Designing an antibody against an Acinetobacter anaerobic dehydrogenase

The target is an anaerobic dehydrogenase from Acinetobacter, possibly a single domain of it: MKVQYFEGGMYEHMCPGCGYLHYIPVHYPFSNGNQWIFNGNLEKPTFEPIISINEYCNYFIKDGFIEYSVNCRHHLAGCKVELPELKLKNYRA

Starting antibody Fv, with heavy (HC) and light (LC) chains each numbered sequentially: VH: EVQLVQSGAEVKKPGSSVKVSCKASGGIFYTSNISWVRQAPGQGLEWMGVIRVYDGKTNYAQKFQGRVTITADESTSTAYMELSSLRSEDTAVYYCARLYNNYDKEASWGQGTLVTVSS VL: NFMLTQPHSVSESPGKTVTISCTRSSGSIGRELVQWYQQRPGSAPTTVIYEDKKRPSGVPDRFSGSIDSSSNSASLTISGLKTEDEADYYCQSSDGKTRTYVFGGGTKLTVL

Predicted complex (target, then binder):
């Protein structure tokens, strides 16, 4: 699966541009009020609207693909790539 | 906010190995990338490698490939760096660090561990 | 892989301004974010600039960072130099393809 539930109403995914896990609030907003609509598909996730981690990593996630803004400050700026599979603590194949 | 506390200084003989520990506190260890950086006497900072604690994935600088092993133990919130086949030129202070990332802007550094390699 | 080249040493008088360069050997300097660290003798490094030009809390505004695409370099500028600024300074960037970090060779700043 490409996303999984984390605590606090958030889903996590691996960002191939940054190389870190990012967290997307779905069920409850962040303290800044940000909240996303998730299609519920762990293998082909879609989140709405655009995800902005900060001014240097901004992207869409649609149908299991991540598409980066050209303004990102990493090697995948302006690229569209498939989200990597997550390594689960629990068994999941 | 994250504190990194390293094991004490070590004196080693050429050809042996050293394993330095780095215990994290004050943050979520599971989400950390822990780098190891060394500094020989009078020299600059030299990045050795990193572990992504989440999945244990490592990346090493080419110079250390084959001699360095970085590991992590989530149950103790501790990262380890092991350097094998030690030579006198491996005498250095070894730091663990959480370098820059989108969530933690400032790097967090351990206090350093002096490893001396002498006969 | 790439290198970050810094001058070995720079010196300047108190109250003056110094600029420390950090030149990237391959790939654009603007592609990956640049950090700057200060290291005093016997101490671990500390961050003075992150994200090219941003200062952590507690770092005075006389420290500034910049990027120059035409020379493919980053710069740390310290104005109003104080004797306490005497330290080693390192730039740092990354290689996203290999997921590795690179430090510059370091610059010894002397305040005379």
């Amino acid at each position: 699966m490409k996303v999984q539930y984390f605590e606090g109403g958030m889903y996590e995914h691996m960002c191939p541009g940054c190389g870190y896990l990012h967290y997307i609030p779905v069920h409850y907003p962040f303290s800044n009020g940000n909240q996303w609509i998730f299609n519920g598909n762990l293998e082909k996730p879609t989140f709405e609207p655009i995800i902005s981690i900060n001014e240097y990593c901004n992207y869409f996630i649609k149908d299991g693909f991540i598409e980066y803004s050209v303004n990102c400050r990493h090697h995948l700026a302006g690229c569209k790539v498939e989200l990597p599979e997550l390594k689960l603590k629990n068994y999941r194949a | 906010e994250v504190q990194l506390v390293q094991s004490g200084a070590e004196v080693k003989k050429p050809g042996s190995s050293v394993k330095v520990s780095c215990k994290a506190s004050g943050g979520i260890f599971y989400t950390s990338n822990i780098s190891w950086v060394r500094q020989a006497p009078g020299q600059g900072l030299e990045w050795m490698g990193v572990i992504r604690v989440y999945d244990g994935k490592t990346n090493y600088a080419q110079k250390f490939q084959g001699r360095v092993t970085i590991t992590a133990d989530e149950s103790t919130s501790t990262a380890y760096m092991e350097l094998s086949s030690l030579r006198s030129e491996d005498t250095a202070v070894y730091y663990c660090a959480r370098l820059y990332n989108n969530y933690d802007k400032e790097a967090s550094w351990g206090q350093g561990t002096l490893v001396t390699v002498s006969s | 892989n790439f290198m970050l080249t810094q001058p070995h040493s720079v010196s300047e008088s108190p109250g003056k301004t110094v600029t420390i360069s950090c030149t990237r050997s391959s790939g654009s300097i603007g592609r990956e974010l640049v950090q700057w660290y200060q290291q005093r003798p016997g101490s671990a490094p500390t961050t003075v600039i992150y994200e090219d030009k941003k200062r952590p809390s507690g770092v005075p505004d006389r420290f500034s960072g910049s990027i120059d695409s035409s020379s493919n370099s980053a710069s740390l500028t310290i104005s109003g130099l104080k004797t306490e600024d005497e330290a080693d300074y390192y730039c740092q960037s990354s290689d996203g393809k290999t997921r590795t970090y690179v430090f510059g060779g370091g610059t010894k700043l002397t305040v005379l």

Every binding verdict here rests on assessing the interface in a predicted structure, so structures and outcomes alike are computed rather than measured.

Q: The first design changes HC tyrosine 30 to arginine. The tyrosine rests against target Phe6 and Leu21 and hydrogen-bonds to Glu12. Is this design predicted to bind worse than the reference, meaning the best design so far, here the starting antibody?

A: Yes, far worse. The model cannot place it reliably, so its contacts are unknown. A flexible, charged side chain is probably a poor substitute for an aromatic ring on this hydrophobic patch.

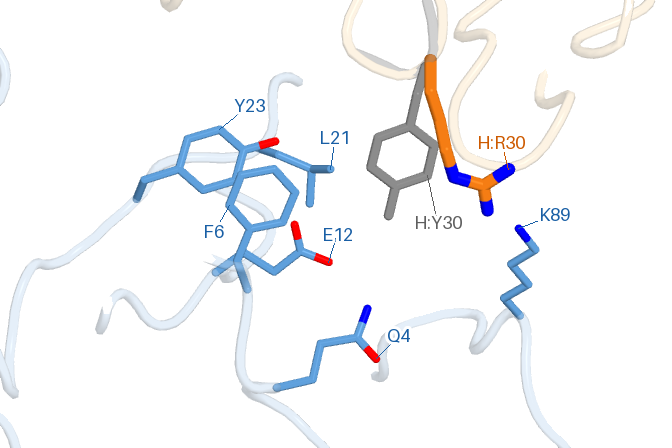
HC tyrosine 30 to arginine is overlaid on the reference pose near target Phe6, Glu12 and Leu21, with the old side chain gray, the new one orange and target residues blue. Each close-up shows one of several predicted models, with close polar atoms joined by dashes; the description keeps to bonds found in a majority of the models.

Q: LC Glu32 hydrogen-bonds to target Arg73 through its backbone, and to the backbone of target His75 through its side chain. Does changing glutamate 32 to leucine reduce predicted binding?

A: Yes, it reduces it sharply. No dependable structure emerges, but leucine's side chain cannot form hydrogen bonds, so the His75 link is presumably lost.

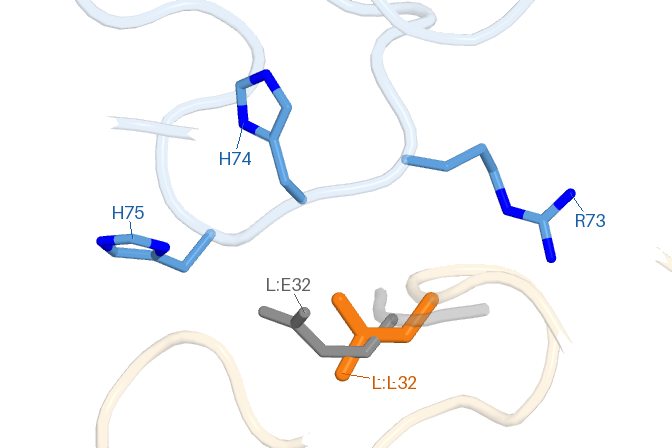
LC glutamate 32 to leucine is shown with target Arg73, His74 and His75.

Q: The next design changes HC asparagine 101 to aspartate, where the asparagine lies against target Tyr20. Is predicted binding increased, decreased or unchanged?

A: Greatly decreased. The binding geometry is uncertain. Since the two side chains are almost the same size, the likely problem is a negative charge beside the aromatic ring.

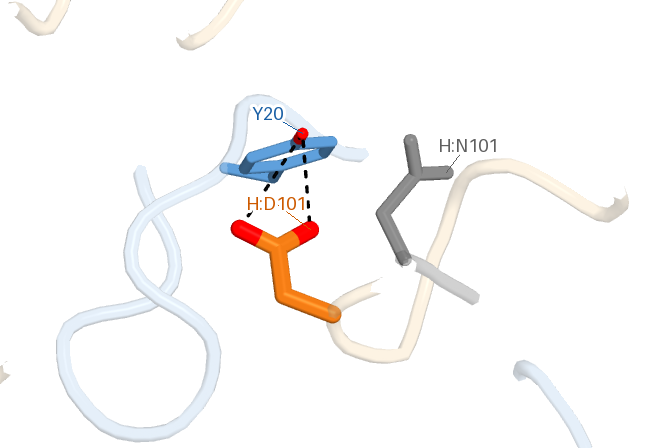
HC asparagine 101 to aspartate is shown beside target Tyr20.

Q: HC Asn33 only grazes target Gly19 and Tyr20. Is predicted binding impaired by changing asparagine 33 to glutamine?

A: Yes, severely impaired. There is no trustworthy pose, and the faint original contacts do not explain so large a loss. Perhaps the longer, more flexible chain misplaces the amide.

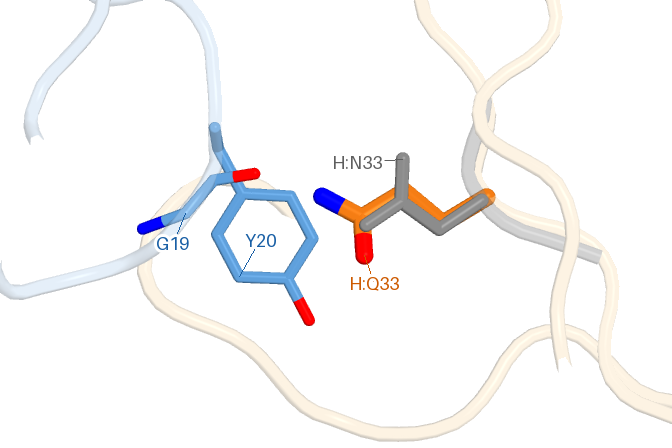
HC asparagine 33 to glutamine is overlaid on the reference pose near target Gly19 and Tyr20.

Q: LC Leu33 sits against target Tyr56 and Arg73. In which direction does changing leucine 33 to tryptophan push predicted binding?

A: Steeply downward. The model settles on no clear arrangement. The bulky indole may be too large for a space that accommodates leucine.

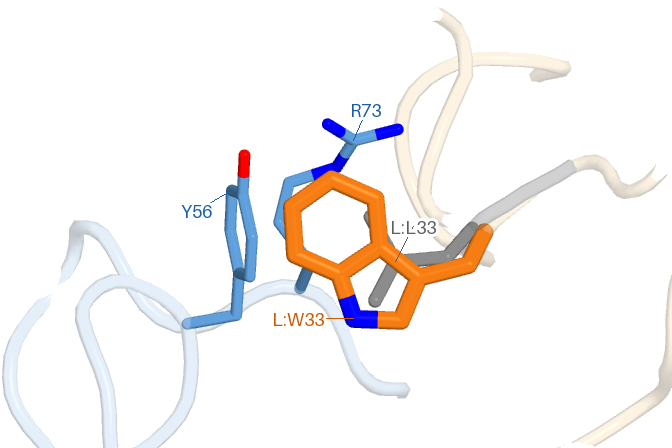
LC leucine 33 to tryptophan is overlaid on the reference pose near target Tyr56 and Arg73.

Q: This design changes LC lysine 54 to asparagine. The lysine, in the second LC loop, forms a salt bridge with target Glu55. Where should the design rank in predicted binding?

A: Above the reference, which it now replaces. LC Asn54 merely brushes target Tyr56, but neighboring LC Lys53 gains a hydrogen bond to that tyrosine, while HC Asp55 loses its contacts with target Lys87. The salt bridge seems dispensable, and a shorter, neutral residue may let the loop settle better.

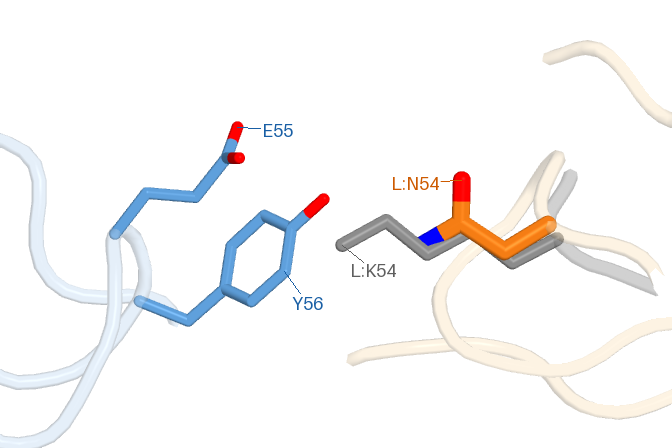
LC lysine 54 to asparagine is shown with target Glu55 and Tyr56.

Q: The change of HC asparagine 101 to aspartate returns on the new reference, where the asparagine still meets target Tyr20. Is this design expected to bind worse?

A: Yes, much worse. Again no reliable pose results, which supports the idea that this spot dislikes a carboxylate.

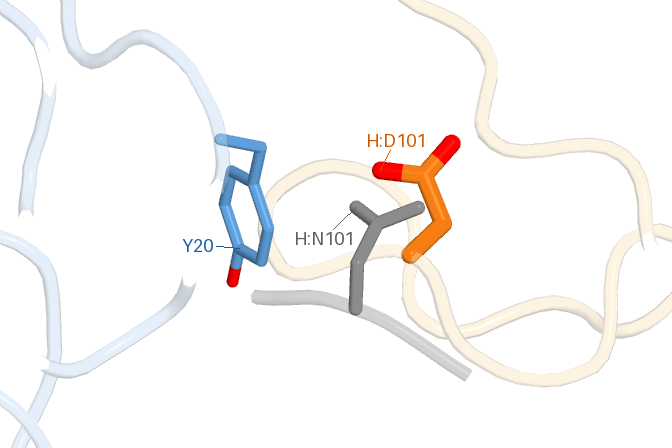
HC asparagine 101 to aspartate is overlaid on the reference pose beside target Tyr20.

Q: HC Tyr100, in the third HC loop, makes only glancing contact with target Asn54. Does changing tyrosine 100 to isoleucine reduce computed binding?

A: Yes, by a wide margin. The complex is poorly defined, and so slight a contact cannot account for the drop. The tyrosine may support the shape of its own loop.

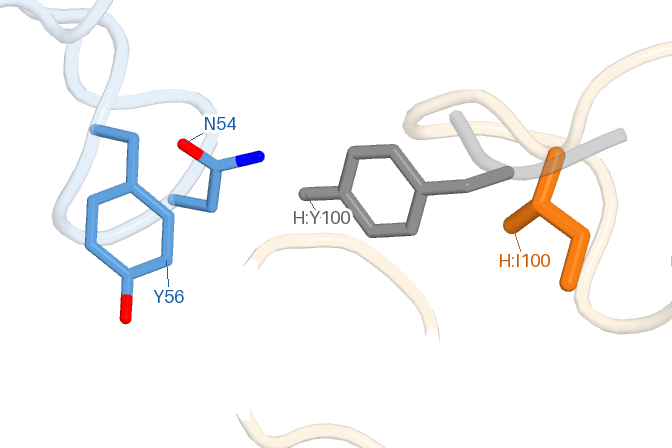
HC tyrosine 100 to isoleucine is shown with target Asn54 and Tyr56.

Q: This design changes HC asparagine 102 to phenylalanine. The asparagine hydrogen-bonds to target Tyr20 through both backbone and side chain, and touches Ile53. Is predicted binding increased, decreased or unchanged?

A: Essentially unchanged, so the reference stays. The ring lies against target Cys18, Asn54, Tyr56 and Cys57, and the residue's backbone bonds to that Asn54. HC Asn33 now leans on target Tyr20, while LC Arg99 loses its bond to the target's Pro16 backbone. New packing seems to roughly offset the lost hydrogen bonds.

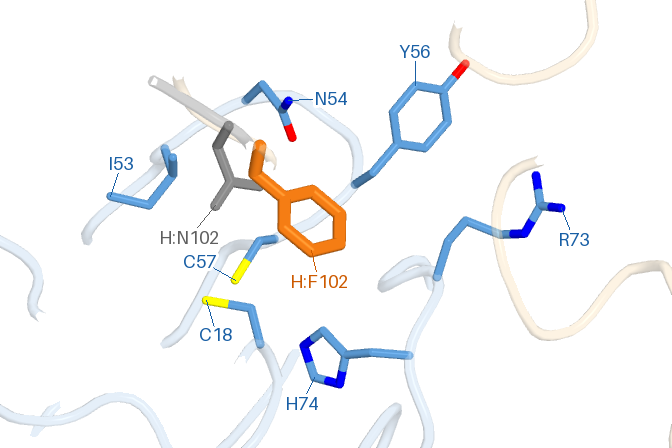
HC asparagine 102 to phenylalanine is shown among target Cys18, Asn54, Tyr56 and Cys57.

Q: HC Thr31, in the first HC loop, rests on target Tyr23. Is predicted binding impaired by changing threonine 31 to asparagine?

A: Not at all; it is enhanced, and this design becomes the reference. HC Asn31 touches target Leu21 and hydrogen-bonds to its backbone and to target Tyr23. HC Tyr30 also bonds to Tyr23, and HC Asn33 takes over from HC Arg52 in bonding to the target's Gly19 backbone. The amide probably suits the exposed backbone of this strand, outweighing lost LC contacts with target His74 and Pro16.

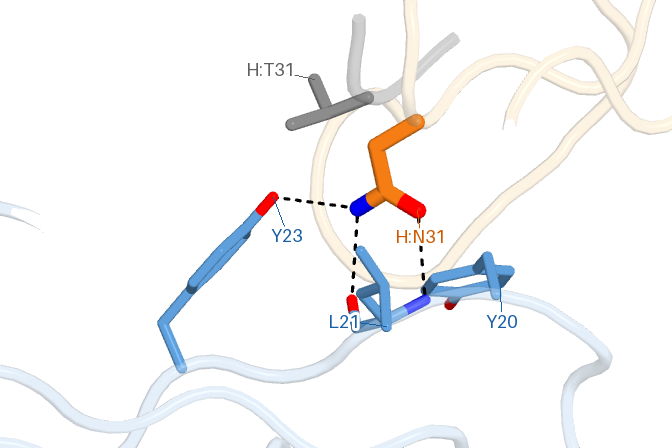
HC threonine 31 to asparagine is shown with target Tyr20, Leu21 and Tyr23.

Q: The change of HC tyrosine 100 to isoleucine is tried on this reference, where the tyrosine skims target Asn54 and Tyr56. In which direction does it push modelled binding?

A: Far downward. The isoleucine's backbone bonds to target Tyr20 and some contacts appear elsewhere, but HC Asn102 loses a hydrogen bond to Tyr20, HC Tyr103 leaves that ring, and HC Asn33 loses its bond to target Gly19. This reshuffling fits a role for the tyrosine in positioning its neighbors.

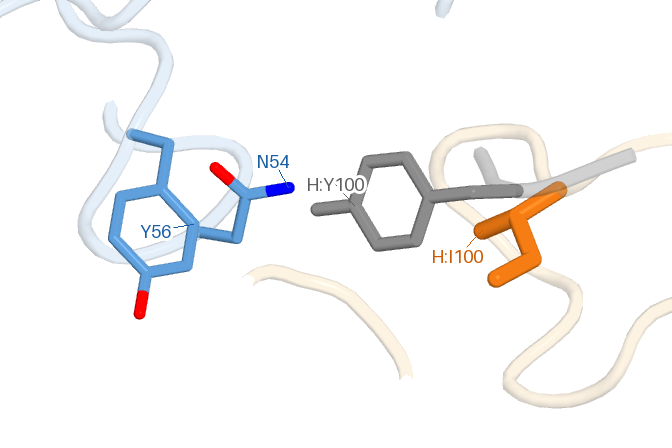
HC tyrosine 100 to isoleucine is shown near target Asn54 and Tyr56.

Q: This design changes LC glutamate 51 to valine. The glutamate hydrogen-bonds to target Asn54 and lies against Tyr56. Where should the design rank in predicted binding?

A: Far below the reference. Valine keeps the Tyr56 contact but cannot supply the hydrogen bond. Bonds to the target backbone at Gly19 and His75 also go, and new LC bonds elsewhere do not compensate. Packing alone appears insufficient here.

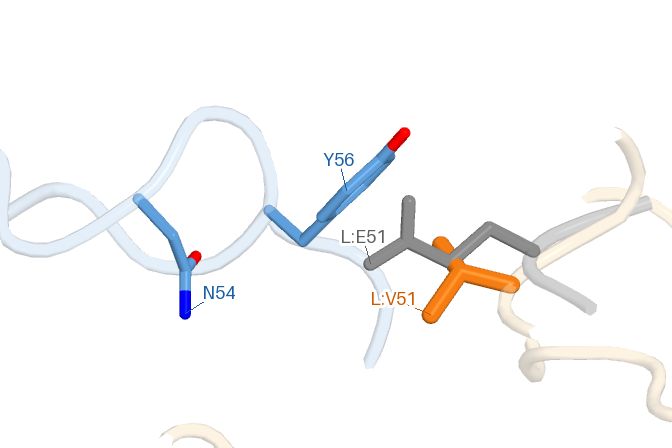
LC glutamate 51 to valine is shown with target Asn54 and Tyr56.

Q: HC Tyr30 now contacts target Phe6, Leu21 and Arg92 and hydrogen-bonds to Tyr23. Is a design changing tyrosine 30 to serine expected to bind worse?

A: Yes, far worse. Serine makes no lasting contact with the target, and HC Asn31, Asn33 and Asn102 all lose hydrogen bonding. The ring probably both covers the hydrophobic patch and steadies nearby contacts.

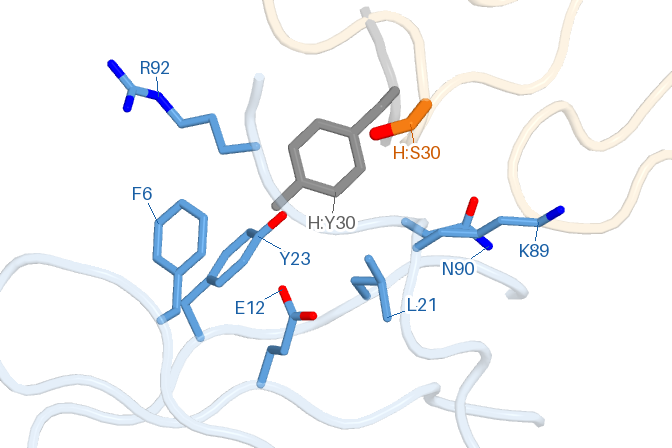
HC tyrosine 30 to serine is shown with target Phe6, Leu21, Tyr23 and Arg92.

Q: This design changes both HC asparagine 33 to histidine and HC asparagine 102 to phenylalanine. The first asparagine bonds to the target's Gly19 backbone, while the second bonds to target Tyr20 and Asn54 and touches Ile53. Does the pair reduce predicted binding?

A: No, it increases it, and both changes enter the reference. The histidine keeps the Gly19 bond and packs against target Gly19 and Tyr20. The phenylalanine nestles among target Cys18, Asn54, Tyr56, Cys57 and His74, bonding to Asn54 through its backbone. HC Arg52 regains its Gly19 bond, although HC Tyr30 and Asn31 lose theirs to target Tyr23.

The two rings may fill the interface more completely together. Phenylalanine alone makes little difference on an earlier reference, but histidine is untested alone, so neither can take sole credit.

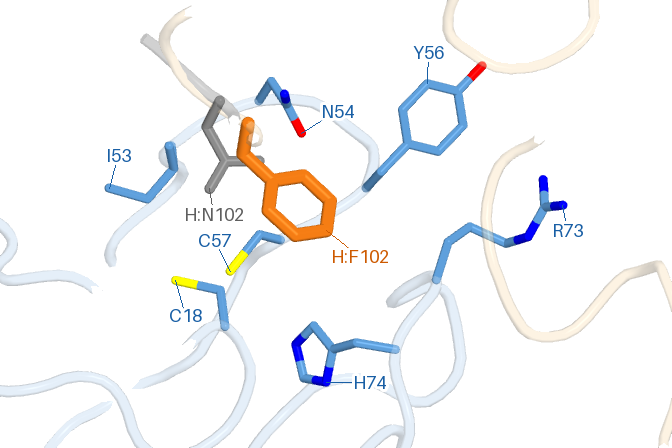
HC asparagine 102 to phenylalanine is shown among target Cys18, Asn54, Tyr56, Cys57 and His74.

Q: Another pair changes HC tyrosine 30 to glutamate and LC aspartate 52 to tryptophan. The tyrosine lies against target Leu21 and Lys89, and the aspartate forms a salt bridge with target Arg73. Is predicted binding increased, decreased or unchanged?

A: Strongly decreased. The glutamate forms a salt bridge with Lys89 but leaves Leu21, and the tryptophan trades the Arg73 bridge for contact with target Tyr56. LC Arg31 loses its backbone bond to target His74 and ends up near the like charge of Arg73. Lost hydrophobic cover and poorer charge balance are both plausible causes, and this design cannot separate them.

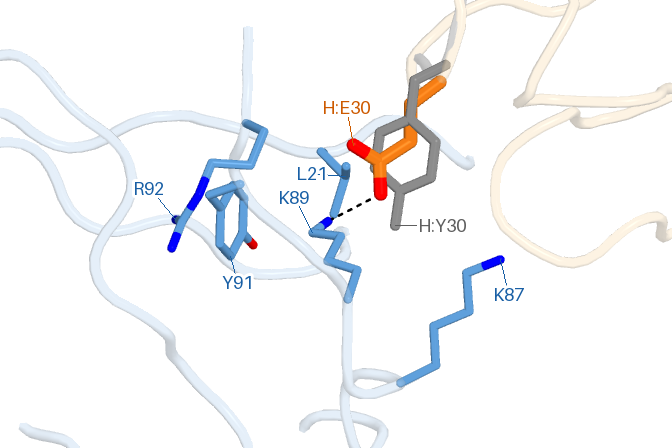
HC tyrosine 30 to glutamate is shown with target Leu21, Lys87, Lys89 and Arg92.

Q: HC His33 sits against target Gly19 and Tyr20 and hydrogen-bonds to the Gly19 backbone. Is computed binding impaired by changing histidine 33 to phenylalanine?

A: Yes, impaired. Phenylalanine preserves the packing but not the bond, and LC Glu32 and Glu51 lose their bonds to target His75 and Asn54, respectively. Histidine's advantage is probably a ring with a well-placed polar nitrogen.

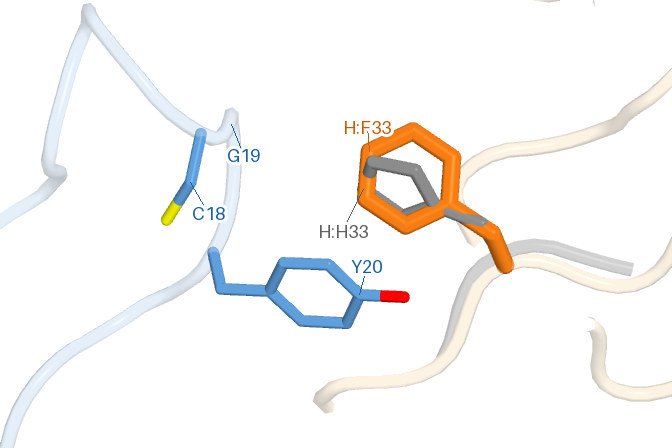
HC histidine 33 to phenylalanine is shown with target Cys18, Gly19 and Tyr20.

Q: LC Leu33 still rests against target Tyr56 and Arg73. In which direction does changing leucine 33 to aspartate push predicted binding?

A: Sharply downward, despite the nearby positive charge. The model offers no dependable placement. With tryptophan also faring badly, the site seems to prefer a medium-sized hydrophobic side chain.

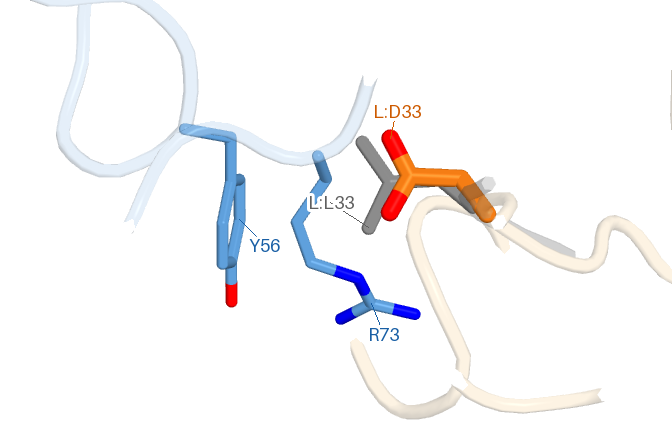
LC leucine 33 to aspartate is overlaid on the reference pose near target Tyr56 and Arg73.

Q: This design changes HC tyrosine 54 to serine. From the second HC loop, the tyrosine contacts target Met14, Leu21 and Lys87 and hydrogen-bonds to the Lys87 backbone. Where should the design rank in predicted binding?

A: Far below the reference. Its pose is too uncertain to read, but serine is probably too short either to cover that surface or to reach the backbone.

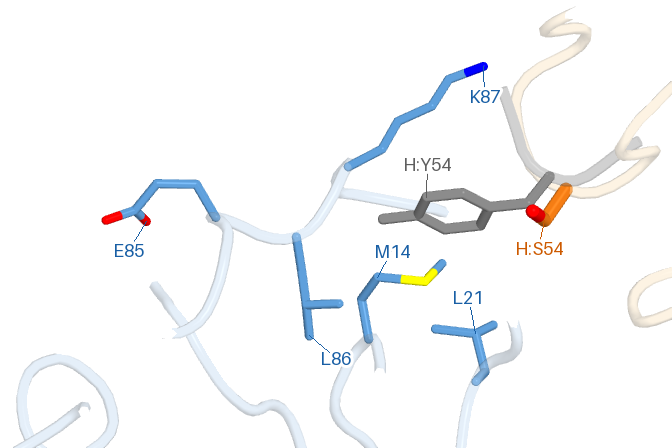
HC tyrosine 54 to serine is overlaid on the reference pose near target Met14, Leu21 and Lys87.

The best design overall carries LC lysine 54 to asparagine, HC threonine 31 to asparagine, HC asparagine 33 to histidine and HC asparagine 102 to phenylalanine. It is predicted to bind far better than the starting antibody, with a confidently modelled interface.

Its sequence is: VH: EVQLVQSGAEVKKPGSSVKVSCKASGGIFYNSHISWVRQAPGQGLEWMGVIRVYDGKTNYAQKFQGRVTITADESTSTAYMELSSLRSEDTAVYYCARLYNFYDKEASWGQGTLVTVSS VL: NFMLTQPHSVSESPGKTVTISCTRSSGSIGRELVQWYQQRPGSAPTTVIYEDKNRPSGVPDRFSGSIDSSSNSASLTISGLKTEDEADYYCQSSDGKTRTYVFGGGTKLTVL

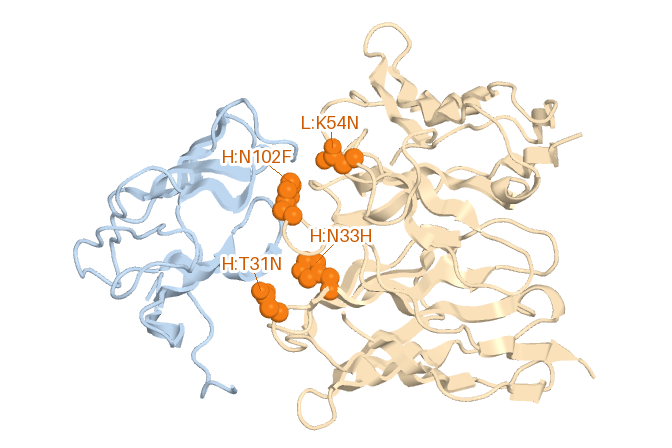
The whole final complex shows the target in pale blue, the binder in pale orange and the side chains that differ from the start as orange spheres.

Against this target, the predictions favor aromatic cover combined with hydrogen bonds to exposed backbone. Tyrosines at HC 30 and 54 cover the surface around target Leu21, while HC Asn31 and His33 bond along the target strand from Gly19 to Leu21. Together with that histidine, phenylalanine is favored at HC 102, near target Cys18 and Tyr56. HC 101 does better with a neutral amide than an acid, and HC 100 with tyrosine than isoleucine, despite its scant contact.

On the LC, the predictions favor leucine at 33, hydrogen-bonding glutamates at 32 and 51, and asparagine over lysine at 54. Aspartate at LC 52, facing target Arg73, may also matter, though it is never changed alone. The moves to avoid are shrinking or charging the key tyrosines, putting great bulk or a negative charge at LC 33, and replacing the hydrogen-bonding side chains at HC 33, LC 32 or LC 51 with nonpolar ones.